# Substitutions in a minibinder against a cyclic nucleotide-binding protein

The surface the binder covers is mostly helical, includes a short loop, and mixes hydrophobic and charged side chains. It belongs to a cyclic nucleotide-binding protein from Alphaproteobacteria, possibly a single domain of it.

Target sequence: MALDDDIRVLSGVSLFEGFTREQLRLLAFGAETISLGAGRKLYSEGAPADCAFIISSGEVALFHQDGERRDLISTHGPGAILGEFALIAETERLTSAVAQTDVRVIRLSRSSFRRILEEFPEIAEHLRRRIAADLEAMLARIHSVAAKLVR

Starting binder: MSKEEIDKWFDEYVKASKELEEFLEIIGRLLRKRAKVEEDSEEVLEENEEGKKALDEISEKIEKLLEKFKGGR

Backbone model:
Amino acid sequence: MALDDDIRVLSGVSLFEGFTREQLRLLAFGAETISLGAGRKLYSEGAPADCAFIISSGEVALFHQDGERRDLISTHGPGAILGEFALIAETERLTSAVAQTDVRVIRLSRSSFRRILEEFPEIAEHLRRRIAADLEAMLARIHSVAAKLVR
Amino acid sequence: MSKEEIDKWFDEYVKASKELEEFLEIIGRLLRKRAKVEEDSEEVLEENEEGKKALDEISEKIEKLLEKFKGGR
């Protein structure tokens, strides 16, 4: 019931494109569901990021904190992933995140994600191929932009 | 390959991706500035050369990282 709902939410995340339902079930089993009331912070700008959050219900606002001021950057609803890169590398939070409504999020830690990559070589190979393709795309974008600057 | 080596590869990939995206935002502003002012100004030409130099440096980092991902498992 709750696990099936989490699998459905995870299946919509682009990072997990190509994952089987069984692989998504493993991710959901190793994940944590968290509920936050409106106004509560999910995380603070500058803190170490060791997990990603996928919103299953509610709205989350991202902002920069400047003293007492909050500069709104964006809001995100169900199906959005926050901090996706934290699953594969050490990063820090570039923004603060606050529950704009009551929210439920799925917390997936880097350690849990890495354990799955270690246990299932086909998932790790899929991720490796996706990263290589992204690096090739980055090179193509660089060449396109550099040509515009030379003119 | 050790967990520490894999973590380093992923960390380098994420840093390269963020560095490129941040720099492409800067380049986008530079191209819009160029369209609004005279293209031959010395300031714009110097900024274009600095931008190209930075992109070449990012490209080298990405090429090295790509070799690691292709030459790994």

The binder has two helices and 73 residues, so every residue numbered above 73 is the target's. All structures and outcomes here are computed, and none is confirmed by experiment. Each mutant is made from, and compared with, the working design, the best so far.

## 1. L55W/E63L

Leu55 and Glu63 sit in the binder's second helix, and their contacts are unknown because the starting design cannot be placed reliably on the target. Assuming the binder acquires L55W/E63L, the complex is predicted to be less stable. The mutant cannot be placed either, so no contact explains the decline. The start remains the working design.

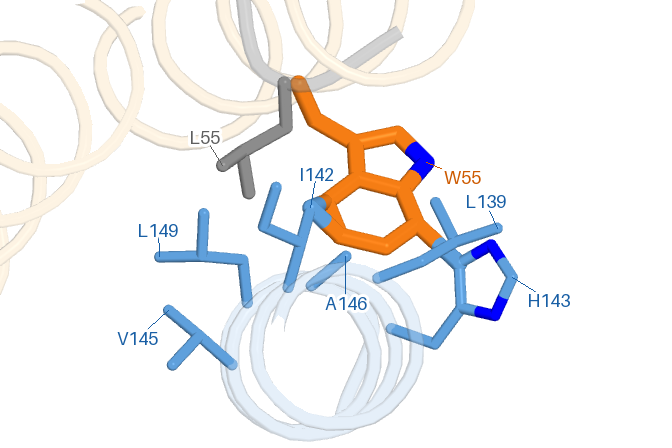
L55W near target Ile142, Val145 and Ala146, with the old side chain gray, the new one orange and target residues blue. Here and below, any dashes link polar atoms that lie close in one sampled model; a bond that most other predictions lack is treated as absent in the text.

## 2. K52Q

Lys52, also in the second helix and without known contacts, becomes a neutral glutamine. Our model estimates that K52Q greatly boosts binding. The binder now takes a definite position, with Gln52 against target Leu149. Removing a charge beside this hydrophobic residue may help, though one contact hardly explains so large a change. K52Q is carried forward.

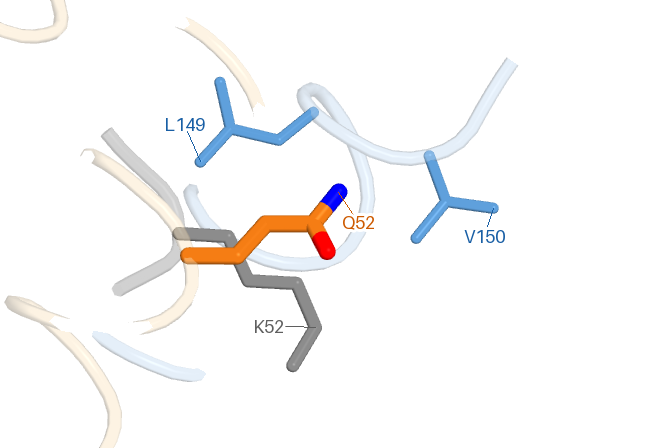
K52Q with target Leu149 and Val150.

## 3. L20D

Leu20, in the first helix, rests on target Met138 and Ile142. Were the binder to take on L20D, the expected result would be a large loss of binding. The mutant has no dependable placement, probably because burying a carboxylate against hydrophobic side chains is costly. Leu20 stays.

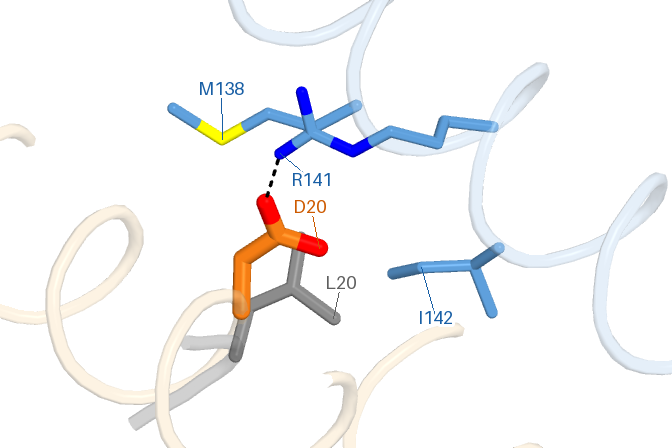
L20D with target Met138, Arg141 and Ile142.

## 4. F69E

Phe69, late in the second helix, lies against target Arg128, Ile131, Ala132 and Leu135. Predicted affinity after F69E stands far below that of the working design. The binding mode becomes uncertain. Glutamate could in principle pair with Arg128, but that apparently cannot replace a ring covering a mostly nonpolar patch. Phe69 stays.

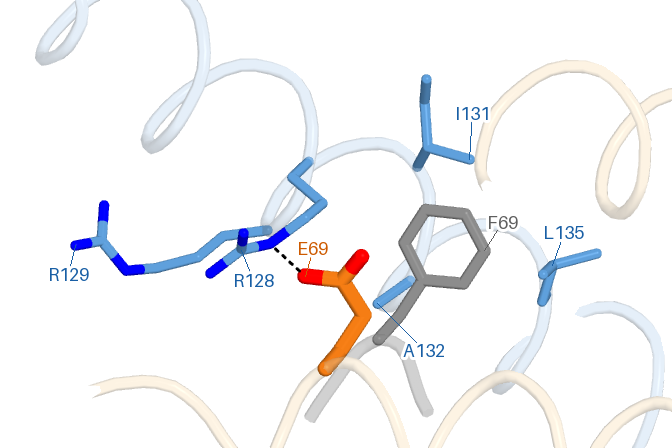
F69E with target Arg128, Ile131, Ala132 and Leu135.

## 5. D11Q/N48I

Asp11, in the first helix, grazes Ala89 and Glu90 of the target loop. Asn48, in the second, touches target Leu149 and hydrogen-bonds to its backbone. Assuming the binder acquires D11Q/N48I, the complex is predicted to be more stable.

Gln11 hydrogen-bonds to the backbone of Glu90 and removes a negative charge near that acidic residue. Ile48 gives up the hydrogen bond but offers Leu149 a hydrophobic partner. Either could account for the gain, and both are carried forward.

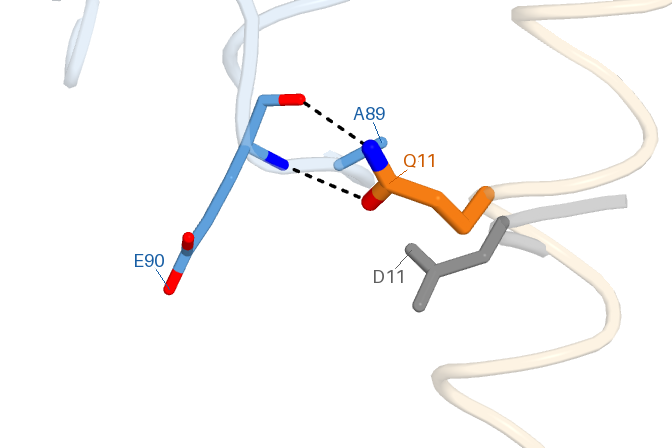
D11Q with target Ala89 and Glu90.

## 6. I27F/L30P

In the first helix, Ile27 meets target Val145 and Leu149, while Leu30 only brushes Leu149. Our model estimates that I27F/L30P diminishes binding. Neither new residue holds a lasting contact. Binder Arg32 reaches target Lys148 as Leu31 leaves it, and Arg34 loses its hydrogen bond to the Leu149 backbone. A poorly fitting ring or a proline-distorted helix could be responsible. The pair is dropped.

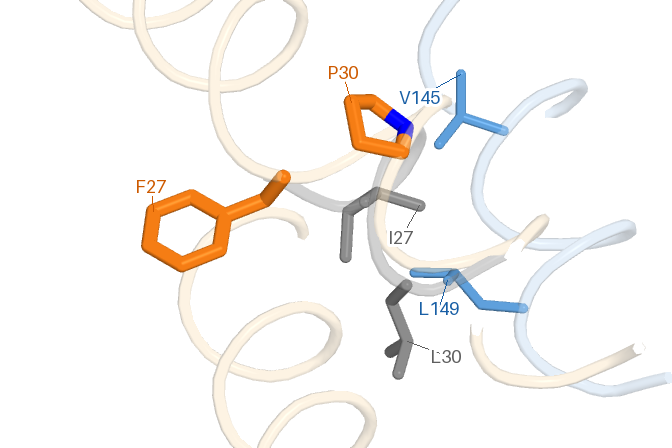
I27F/L30P with target Val145 and Leu149.

## 7. I27R

Ile27, the binder's link to Val145 and Leu149, now changes alone. Were the binder to take on I27R, the modelled result would be a loss of binding. Arg27 reaches Val145 but not Leu149, and Arg34 again loses its bond to the Leu149 backbone. A compact hydrophobic side chain seems best able to span both target residues. Ile27 stays.

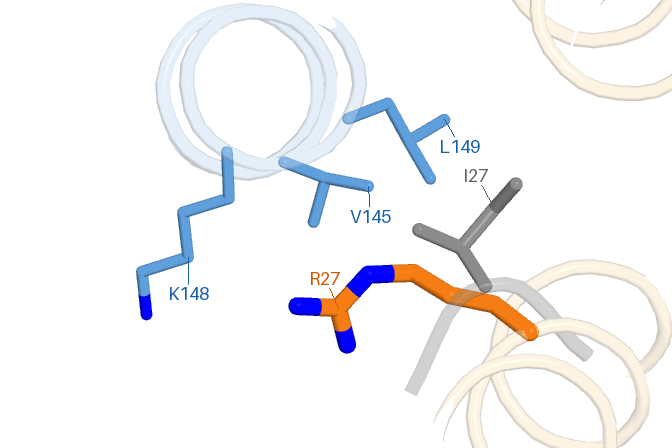
I27R with target Val145, Lys148 and Leu149.

## 8. F69V

In the working design, Phe69 contacts target Arg128, Ile131 and Leu135, and its backbone hydrogen-bonds to Arg128. Predicted affinity after F69V stands below that of the working design.

Val69 keeps the Arg128 contacts and adds Ala132, but misses Ile131 and Leu135. Binder Trp9 gains Arg128, while Phe10 loses Leu127 and Gln11 loses its bond to Glu90. Valine is tolerated better than glutamate, suggesting that both nonpolar character and size matter here. Phe69 stays.

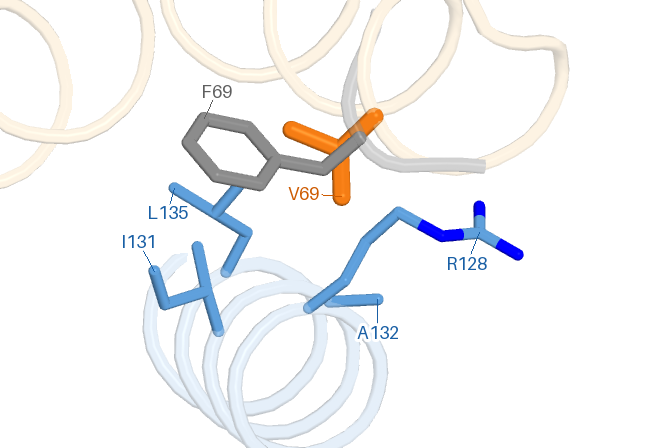
F69V with target Arg128, Ile131, Ala132 and Leu135.

## 9. V14P/R34M

Val14, in the first helix, sits against target Phe85, Ile88 and Ala89. Arg34, further along, hydrogen-bonds to the backbone of Leu149 and Arg151, close to the latter's like charge. Assuming the binder acquires V14P/R34M, the complex is predicted to be much less stable.

Pro14 keeps valine's partners, while Met34 touches its own without hydrogen bonds. Binder Lys18 loses its bond to Thr91, although Leu30 gains contact with Leu149 and Gln52 bonds to its backbone. Helix strain from proline and the lost hydrogen bonds are both plausible causes. Neither substitution is kept.

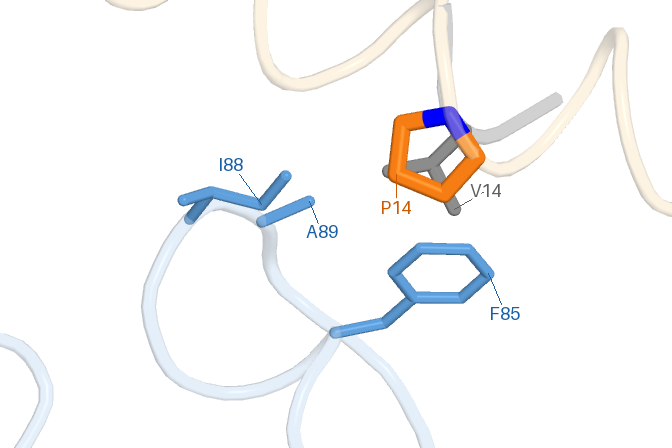
V14P with target Phe85, Ile88 and Ala89.

## 10. Y13F/L65A

Tyr13, in the first helix, nestles among target Phe85, Ile88, Ile131, Leu135 and Met138 and hydrogen-bonds to Asp134. Leu65, in the second, also touches Leu135. Our model estimates that Y13F/L65A sharply diminishes binding. No reliable complex emerges. The mutant lacks both the tyrosine hydroxyl and some hydrophobic cover for Leu135, and their effects cannot be separated. The pair is dropped.

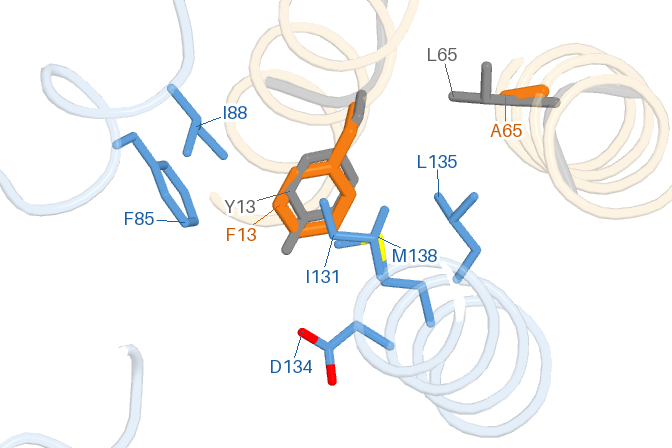
Y13F/L65A with target Phe85, Ile88, Ile131, Asp134, Leu135 and Met138.

## 11. S17F/I27Y

In the first helix, Ser17 touches target Phe85, and Ile27 spans Val145 and Leu149. Were the binder to take on S17F/I27Y, the expected result would be a loss of binding. Phe17 adds Met138, but Tyr27 keeps only Leu149, and Gln11 loses its bond to Glu90. This fits a preference for isoleucine at position 27, though Phe17 may share the blame. Neither is kept.

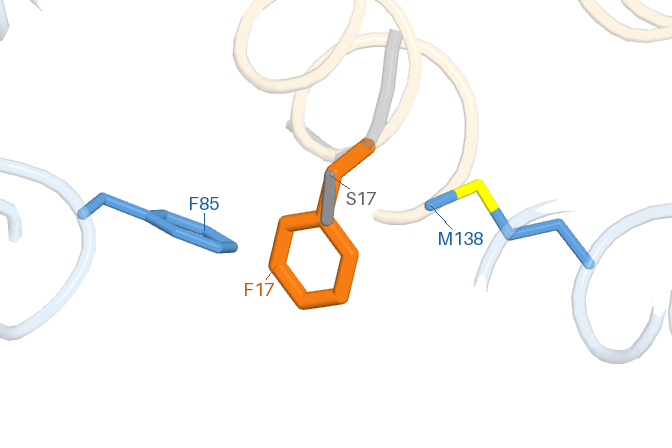
S17F with target Phe85 and Met138.

## 12. Y13H/L66F

Tyr13 occupies the hydrophobic site beside target Asp134, while Leu66, in the second helix, lies against Ala132, Leu135 and Glu136. Predicted affinity after Y13H/L66F stands far below that of the working design. The binder's position is no longer resolved. Histidine may be too short and polar to replace tyrosine, or Phe66 may crowd the target helix. Both are dropped.

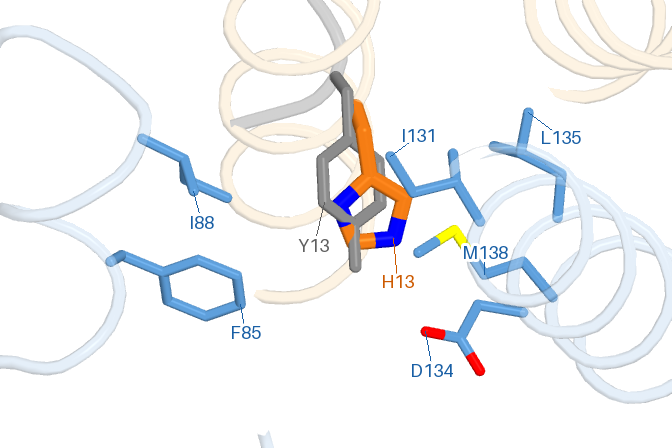
Y13H with target Phe85, Ile88, Ile131, Asp134, Leu135 and Met138.

## 13. L66T

Leu66, resting on target Ala132, Leu135 and Glu136, now changes alone. Assuming the binder acquires L66T, the complex is predicted to be about as stable as before. Thr66 makes only light contact with those residues and Leu139, so close packing here appears dispensable. The working design keeps Leu66.

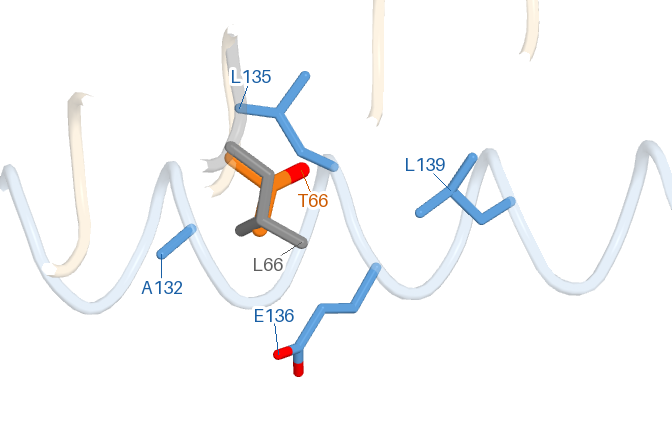
L66T with target Ala132, Leu135, Glu136 and Leu139.

## 14. Y13D

Tyr13, with its hydrophobic neighbors and its bond to target Asp134, becomes aspartate. Our model estimates that Y13D severely diminishes binding. The mutant cannot be docked with confidence. Aspartate would leave the site underfilled and bring a like charge near Asp134. Together with the paired substitutions, this suggests a need for both ring and hydroxyl. Tyr13 stays.

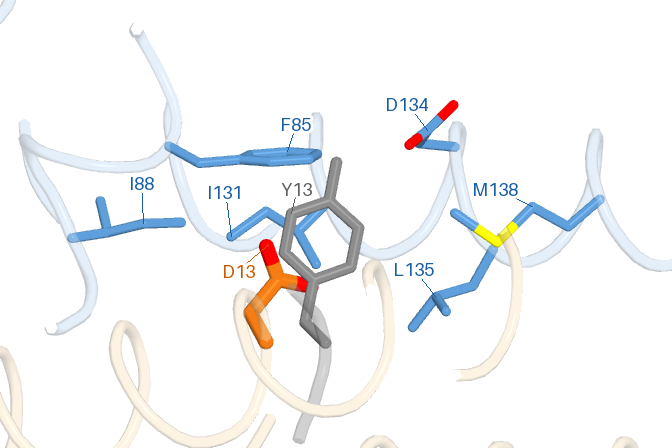
Y13D laid onto the earlier design's pose, with target Phe85, Ile88, Ile131, Asp134, Leu135 and Met138.

## 15. F10Y

Phe10, in the first helix, fits against target Ile88, Leu127 and Ile131. Were the binder to take on F10Y, the computed result would be a large loss of binding. Tyr10 keeps Ile88 and Ile131 but trades Leu127 for Ala89. The added hydroxyl finds no hydrogen bond on the target and probably displaces the ring. Phe10 stays.

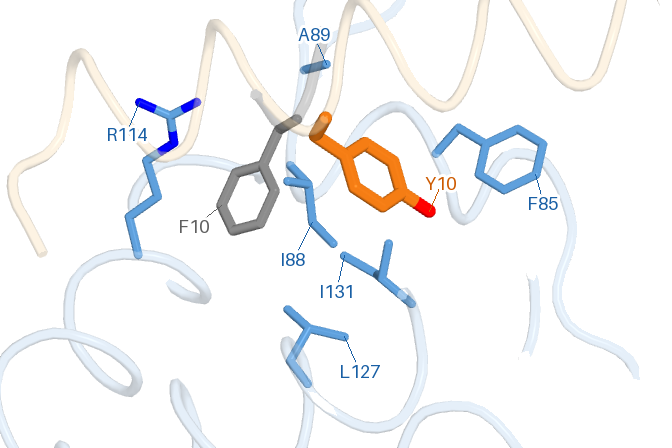
F10Y with target Ile88, Ala89, Leu127 and Ile131.

## 16. D7W

Asp7, early in the first helix, forms a salt bridge with target Arg114. Predicted affinity after D7W stands above that of the working design.

Trp7 lies against Ile88, Arg114 and Leu117. Binder Trp9 gains Arg128 and Ile131, and Phe10 gains Arg128, while Phe69 leaves Ile131 and Leu135 and Lys3 loses its salt bridge with Glu118. The extra surface buried by aromatic rings seems to outweigh the lost ion pairs. D7W is carried forward.

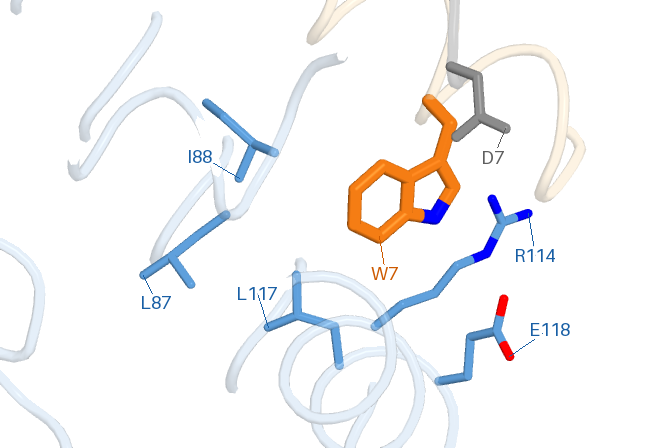
D7W with target Ile88, Arg114, Leu117 and Glu118.

## 17. E4D

Glu4, near the start of the first helix, makes no persistent contact with the target. Assuming the binder acquires E4D, the complex is predicted to be roughly as stable as before. Asp4 only skims Arg114, consistent with a peripheral position where shortening an acid matters little. Glu4 stays.

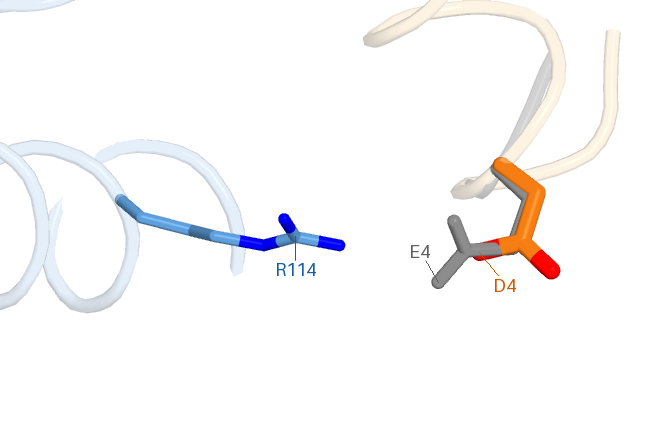
E4D with target Arg114.

## What this target wants

The best design carries D7W/D11Q/N48I/K52Q. Its interface is modelled with confidence, and its predicted binding is far better than that of the start.

Final binder: MSKEEIWKWFQEYVKASKELEEFLEIIGRLLRKRAKVEEDSEEVLEEIEEGQKALDEISEKIEKLLEKFKGGR

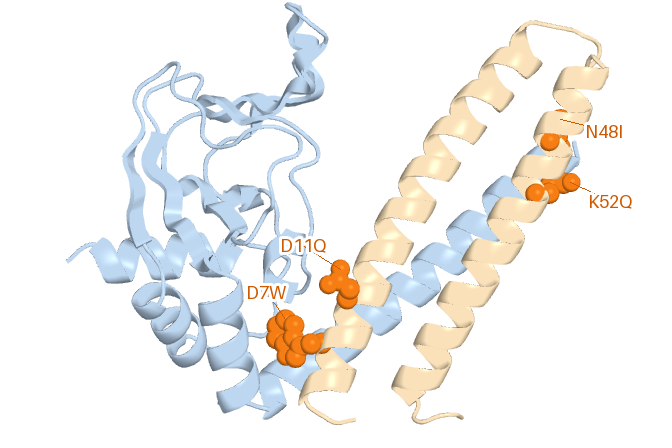
The final complex, with the target pale blue, the binder pale orange and side chains that differ from the start as orange spheres.

The predictions favor an aromatic core on the binder's first helix: tryptophan at 7 against target Ile88, Arg114 and Leu117, phenylalanine at 10 against Leu127 and Ile131, and tyrosine at 13 bonded to Asp134. Along the target's last helix, they favor phenylalanine at binder position 69 near Arg128, leucine at 20 on Met138 and Ile142, and isoleucine at 27 on Val145 and Leu149.

At the edges, they prefer glutamine to lysine at 52, beside Leu149. Glutamine at 11 and isoleucine at 48 are supported only as a pair. Positions 4 and 66 tolerate the smaller residues tried alone there.

The predictions argue against acids at 13, 20 and 69, a hydroxyl on the ring at 10, valine at 69 and arginine at 27. Aromatic residues at 27 and prolines in the first helix also look unfavorable, though each is seen only alongside another substitution.